# Nanobody recognition of a DUF4440 protein

The target is a bacterial DUF4440 domain-containing protein.

Target sequence: MQDLIELENQGWQALTLVGEASKKFYSAVLHDDATIVFSGGIRISGKDKILESLATQPWKSFQIEDPQVISLSENARVFVYKVTAQREGSEPYVAFISSTYVLNNGTWKLILHQQTPL

Starting nanobody, numbered sequentially along the chain: QVQLVESGGGLVQPRGSLRLSCAASGFTFSYYTMSWYRQAPGKEREMVSTISPRGTTTNYSDSVKGRFTISRDNAKNTVYLHMNSLKPEDTAVYYCNALVGLIEPWGQGTQVTVSS

The predicted pose of the binder on its target:
């Protein structure tokens, strides 16, 4: 339970840093077959394609609200939450997010990530 | 497939004007904040302007405030940068991007050159 909330938080923390921090984090946590989905018909499948697409401009800050963990099995869980994130010079990004993790060889891997902006 | 294609760059004299366009396809343009960035030779890419999904909130870097205007046409999936009172220091490759949460799609850029 806490490990997935902390993993998602660590991902957002990495997105606030310059350089290779986010790429290093998601290279470790992404399942090889991971898919990300955003509103408006955006789908990127595969770990390498997701890593190539990662944002390079850092977020200034973020806040995770209303966390909910849905246990599908001992080996599969979904973390659902609301994020408010700020980038310098822009209005806040507000979205509902779901992240699906599977337990793979003792390590939780992100296999599906969806963001729905408000 | 997400695509952003900038156009409208060129050579212009000081105090001249240009309008840049960024055509978007492969996603629902109206959901996302759009931005213009620029990169001059030997410098890092810097934010120029942003515009909210509905076009109701705009922001500008201090170096362009009062001279540049960002706008968008959601029916045409296009964001614009109207550049007035151009200076030699505005010379750069101009890029648009979309802020899509975890990812940032970028265009290939369009060159703006202000002669001295």
């Amino acid at each position: 339970m806490q490990d997935l909330i902390e993993l998602e938080n660590q991902g957002w923390q990495a997105l606030t840093l310059v350089g290779e921090a986010s790429k290093k984090f998601y290279s470790a946590v992404l399942h090889d077959d991971a898919t990300i989905v955003f509103s408006g018909g955006i789908r990127i499948s595969g770990k390498d394609k997701i890593l190539e697409s990662l944002a390079t401009q850092p977020w200034k800050s973020f806040q995770i609200e209303d966390p909910q963990v849905i246990s599908l099995s001992e080996n599969a869980r979904v973390f659902v939450y609301k994020v408010t994130a700020q980038r310098e010079g822009s209005e806040p990004y507000v979205a509902f997010i779901s992240s699906t993790y599977v337990l793979n060889n003792g390590t939780w891997k992100l296999i599906l990530h969806q963001q729905t902006p408000l | 497939q997400v695509q952003l294609v900038e156009s409208g760059g060129g050579l212009v004299q000081p105090r001249g004007s240009l309008r840049l366009s960024c055509a978007a396809s492969g996603f629902t343009f109206s959901y996302y904040t759009m931005s213009w960035y620029r990169q001059a030779p030997g410098k890092e890419r810097e934010m120029v302007s942003t515009i909210s999904p509905r076009g109701t909130t705009t922001n500008y870097s201090d170096s362009v405030k009062g001279r540049f205007t960002i706008s968008r046409d959601n029916a045409k999936n296009t964001v614009y940068l109207h550049m007035n009172s151009l200076k030699p220091e505005d010379t750069a490759v101009y890029y648009c991007n979309a802020l899509v949460g975890l990812i940032e799609p970028w265009g290939q850029g369009t060159q703006v050159t202000v002669s001295s």

Every complex described here is a computed model, and every binding outcome is a prediction drawn from such models, not a measurement.

## 1. Y31N and G101F

The first step pairs Y31N in the binder's CDR1 loop with G101F in CDR3 and ranks lower, leaving the starting design as the current lead. Y31 originally rests on target S39 and G40, while G101 only grazes target F38, W59, Y93 and Q115. The variant cannot be placed reliably, and neither change can be blamed alone.

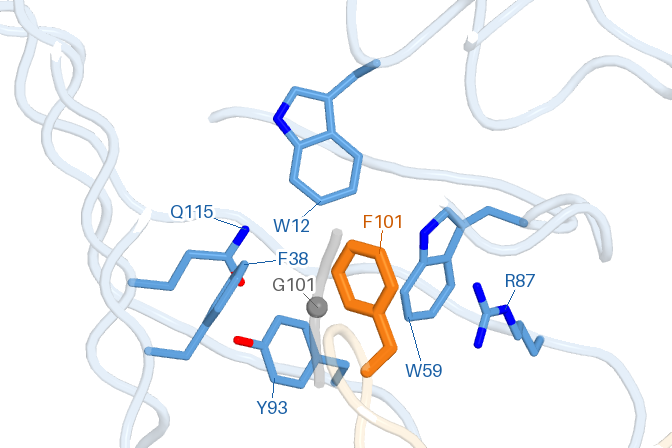
G101F is shown with the old residue gray, the new one orange, and target residues including F38, W59 and Y93 blue. Only one of the repeated predictions is pictured each time, with dashes for its possible hydrogen bonds; some don't hold up in repeat predictions, and the text doesn't count them.

## 2. L102Y

L102Y, in CDR3, is predicted to impair binding and is dropped. The leucine nestles among target L15, Y26, I36, F38 and L54, and its backbone hydrogen-bonds to that of target A55. Tyrosine yields no dependable structure; it may be too large or polar for this hydrophobic pocket.

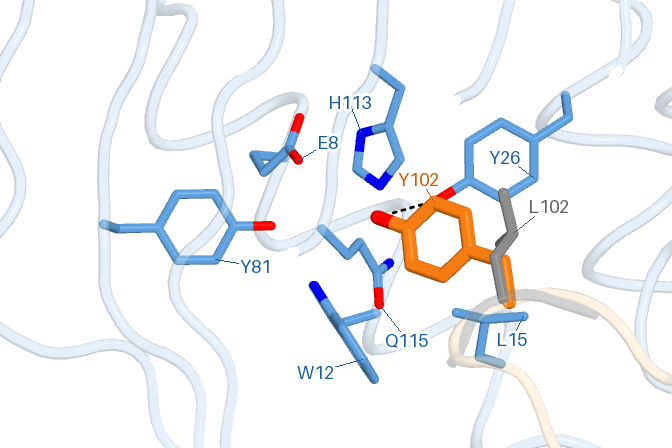
L102Y is shown among target W12, L15, Y26 and H113.

## 3. Y31Q

Y31Q leaves the ranking essentially unchanged and is not kept. Packing against target S39 and G40 gives way to a hydrogen bond with S39, and binder Y32 gains one there too. Meanwhile, binder L102 loses target F38, and binder E104 loses its bond to the target Q57 backbone. Gains and losses may cancel.

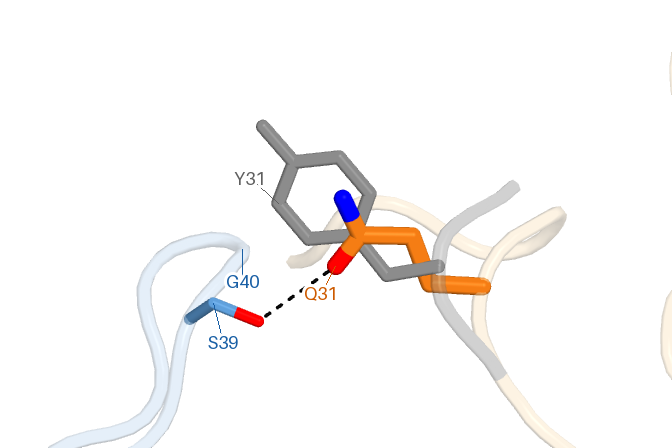
Y31Q appears beside target S39 and G40.

## 4. V100M

With V100M in CDR3, the design is more likely to bind, by the model, and becomes the current lead. Like valine, methionine lies against target F38 and I42, but its longer, flexible chain may let the loop settle differently. Binder G101 gains a backbone hydrogen bond to target W59 and binder T50 meets target S90, although some contacts elsewhere disappear.

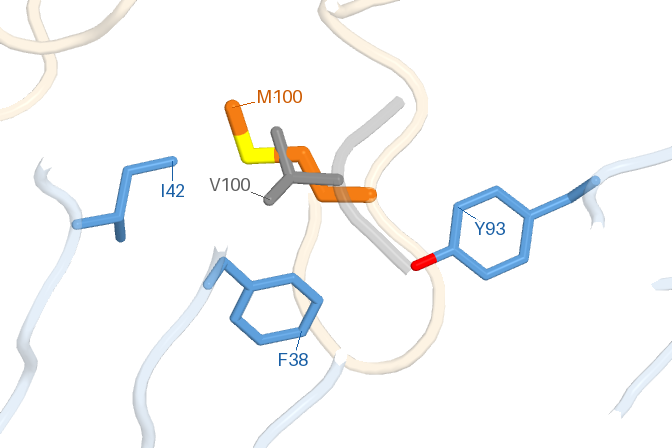
V100M is drawn with target F38, I42 and Y93.

## 5. Y32S

The predicted effect of Y32S, in CDR1, is strongly negative, so tyrosine stays. Y32 hydrogen-bonds to the target S39 backbone and leans on target S39, I42 and P117. No trustworthy placement emerges with serine, which is probably too short to span these residues.

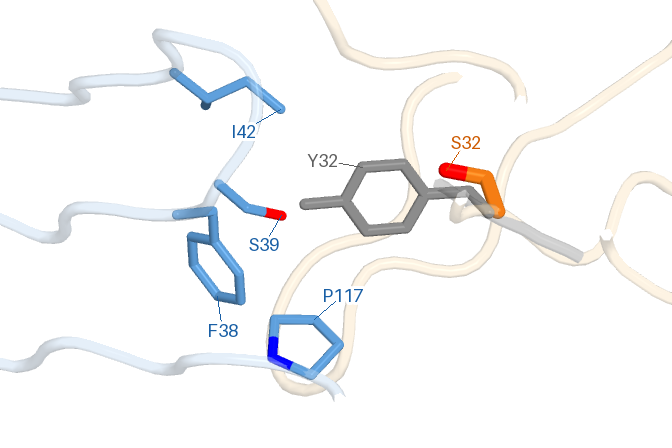
Y32S is shown near target S39, I42 and P117.

## 6. Y32K

Y32K ranks far lower and is discarded. Its position on the target is uncertain. Lysine has more reach than serine, but a flexible, charged chain seems a poor substitute for a flat ring against target I42 and P117.

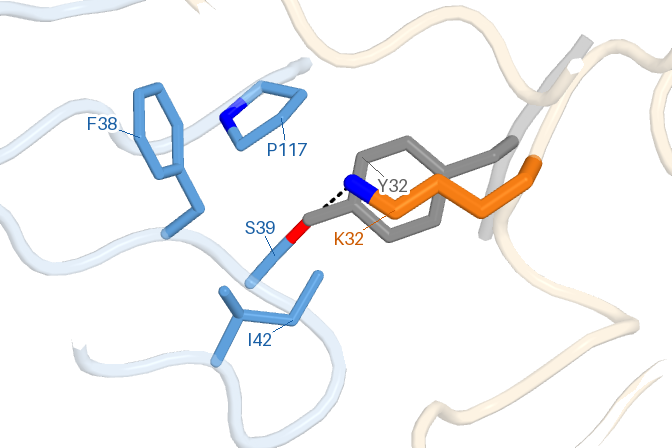
Y32K appears with target S39, I42 and P117.

## 7. Y31W and N97K

Combining Y31W with N97K in CDR3 is predicted to impair binding severely, and neither is retained. Y31 contacts target S39 and G40, whereas binder N97 has no consistent partner on the target. Without a reliable structure, the larger ring and the added charge cannot be separated as causes.

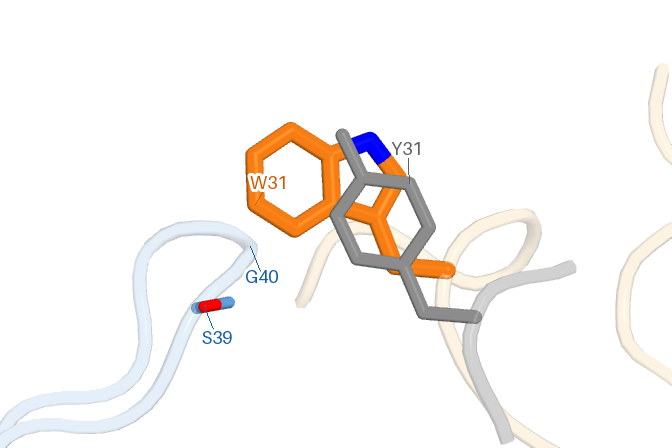
Y31W is drawn beside target S39 and G40.

## 8. Y31R and G101N

Y31R with G101N makes the design far less likely to bind, by the model, and the current lead stands. The pair replaces the ring lying on target S39 and G40 and the glycine whose backbone bonds to target W59. A side chain at 101 might crowd the site, but the new geometry is uncertain and arginine could also be responsible.

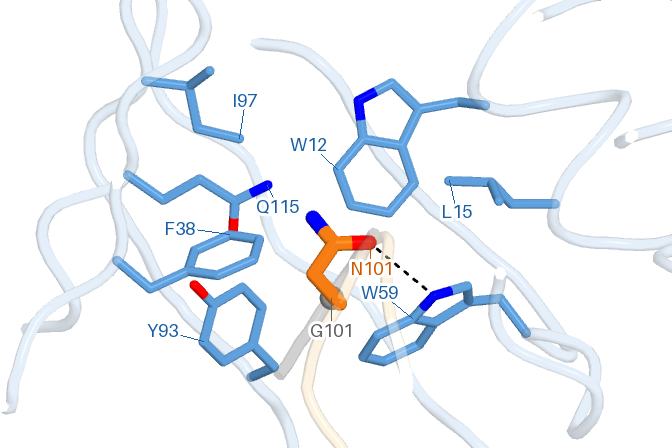
G101N is shown among target F38, W59, Y93 and Q115.

## 9. E104L

E104L, in CDR3, has a strongly negative predicted effect and is dropped. The glutamate forms a salt bridge with target R87, hydrogen-bonds to the target backbone at S53, T56 and Q57, and rests against A55 and Q57. The variant has no dependable placement, plausibly because leucine's side chain offers neither charge nor hydrogen bonding.

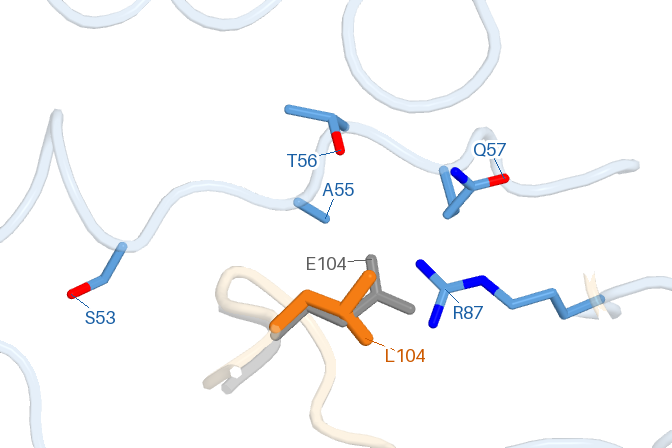
E104L appears with target S53, T56, Q57 and R87.

## 10. L99M

L99M, in CDR3, is predicted to improve binding and joins V100M in the current lead. Leucine touches target W59 and R87; methionine touches W59 and Y93. Its flexible, sulfur-containing chain may suit these aromatic rings well enough to outweigh a lost hydrogen bond from binder N59 to the target G89 backbone.

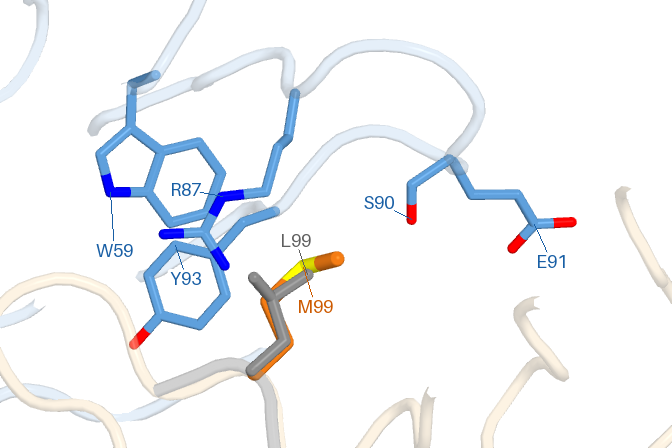
L99M is drawn with target W59, R87 and Y93.

## 11. T28S

T28S, in CDR1, ranks lower, so threonine remains. Both residues touch target G40 and hydrogen-bond with it backbone to backbone, and serine even adds a side-chain bond there. The contacts do not explain the decline.

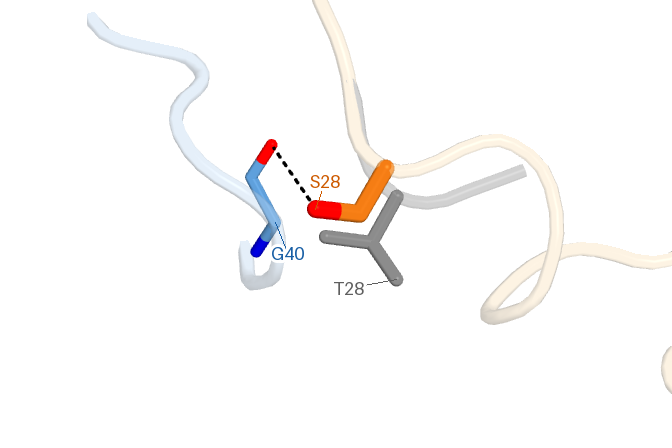
T28S is shown next to target G40.

## 12. Y31F

The predicted effect of Y31F is neutral, and the current lead is unchanged. Phenylalanine covers target S39 and G40 as tyrosine does, suggesting that the hydroxyl contributes little here.

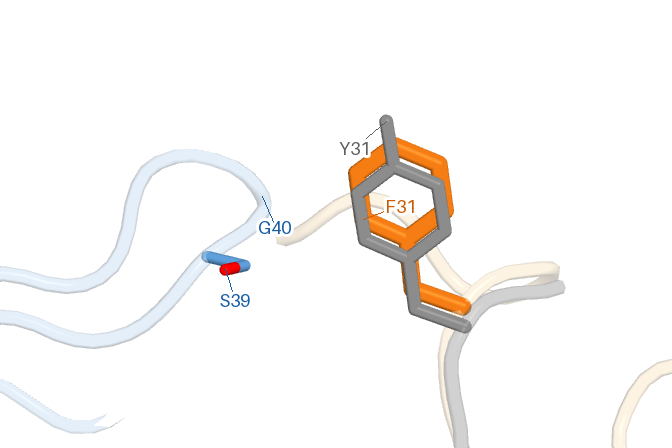
Y31F appears beside target S39 and G40.

## 13. Y32W

At this step, Y32W ranks far lower and is set aside. Tyrosine fits against target S39, I42 and P117, whereas the tryptophan variant cannot be positioned with confidence. The larger ring may be hard to accommodate in these surroundings.

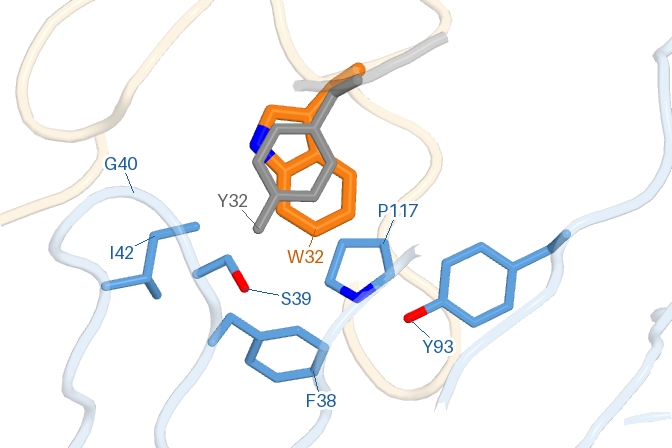
Y32W is drawn among target F38, S39, I42 and P117.

## 14. Y32F and E104D

Together, Y32F and E104D are predicted to impair binding greatly, and both are dropped. F32 keeps target I42 but loses S39 and P117, including the hydrogen bond to S39. The shorter D104 preserves the salt bridge to target R87 but gives up the T56 backbone bond and the packing against Q57. Binder M100 also parts from target F38. Either change, or both, could account for the fall.

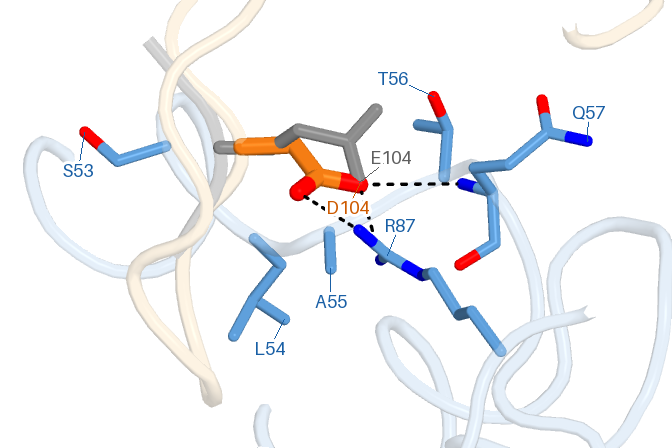
E104D is shown with target A55, T56, Q57 and R87.

## 15. F27W and T33I

F27W and T33I, both in CDR1, have a positive predicted effect and enter the current lead. W27 lies on target I42 as phenylalanine does, and I33 reaches target E91, where threonine has no stable contact. Binder Y32 leaves target I42, and binder E104 loses its bond to target T56. Added nonpolar surface may compensate, but neither change can be credited alone.

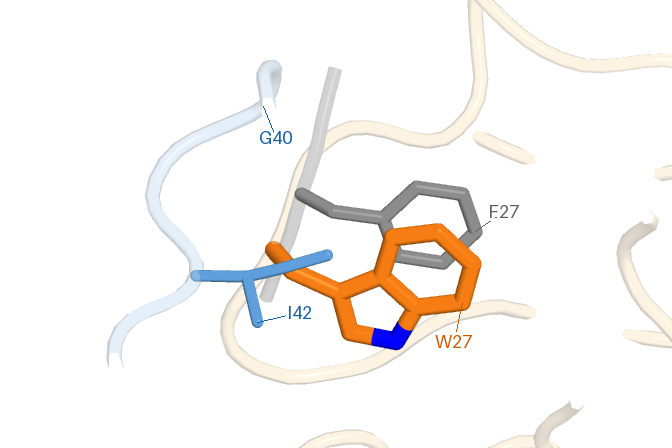
F27W appears near target G40 and I42.

## 16. P53Y and E104Q

With P53Y in CDR2 and E104Q, the design ranks lower and is not carried forward. Proline only brushes target E91, while tyrosine rests on target L118. Q104 hydrogen-bonds to target T56 and Q57 but, being neutral, loses the salt bridge to R87. Binder G101 also switches its backbone bond from target W59 to Q115. The missing charge is a plausible cause, though this step does not isolate it.

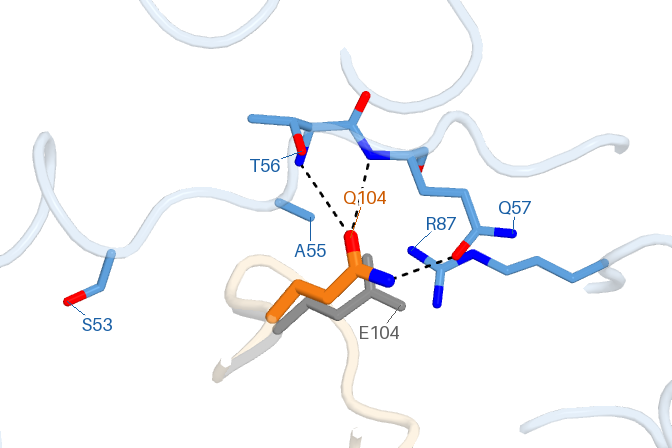
E104Q is drawn with target T56, Q57 and R87.

## 17. Y32W

Repeated on the lead carrying W27 and I33, Y32W ranks about level and is not adopted. Tryptophan keeps tyrosine's contacts with target S39 and P117, including the hydrogen bond, and adds F38 and Y93. The contrast with step 13 suggests that the altered CDR1 accommodates the larger ring, although the extra contacts bring no predicted gain.

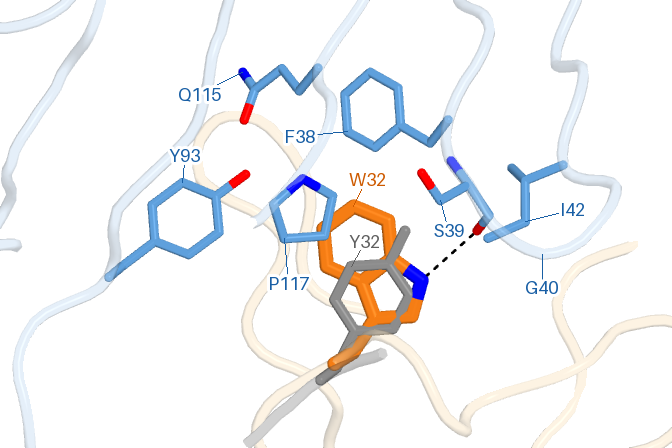
Y32W is shown among target F38, S39, Y93 and P117.

## What the target asks of a binder

The best design overall carries F27W, T33I, L99M and V100M. It ranks far higher than the start, and its interface is modelled with confidence.

Final sequence: QVQLVESGGGLVQPRGSLRLSCAASGWTFSYYIMSWYRQAPGKEREMVSTISPRGTTTNYSDSVKGRFTISRDNAKNTVYLHMNSLKPEDTAVYYCNAMMGLIEPWGQGTQVTVSS

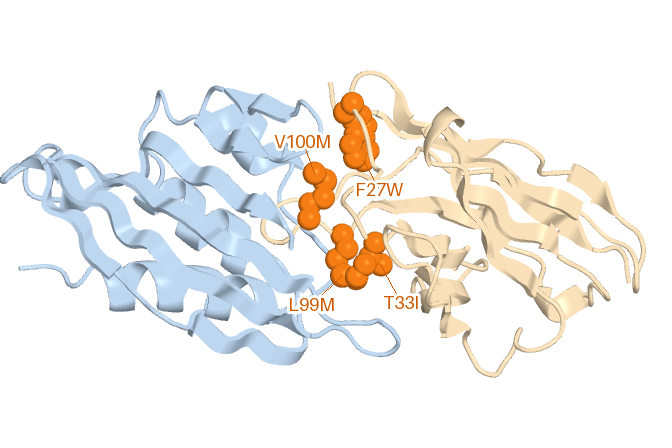
The whole final complex is shown with the target pale blue, the binder pale orange, and side chains that differ from the start as orange spheres.

The predictions favor a largely hydrophobic CDR3 with a well-placed negative charge. Flexible methionines suit binder position 99, against target W59 and Y93, and position 100, against target F38 and I42. Leucine is preferred to tyrosine at 102, in the pocket around target L15, Y26 and L54. Glutamate at 104 pairs with target R87: leucine there is strongly disfavored, while aspartate and glutamine appear only in lower-ranking pairs. Glycine is the cautious choice at 101, also on paired evidence alone.

In CDR1, the predictions favor W27 and I33 together, threonine over serine at 28, and an aromatic side chain at 32 that can hydrogen-bond to the target S39 backbone. Tyrosine is the dependable option there, tryptophan is tolerated only alongside W27 and I33, and serine and lysine are best avoided. Binder position 31 is more permissive, accepting glutamine or phenylalanine with little predicted effect.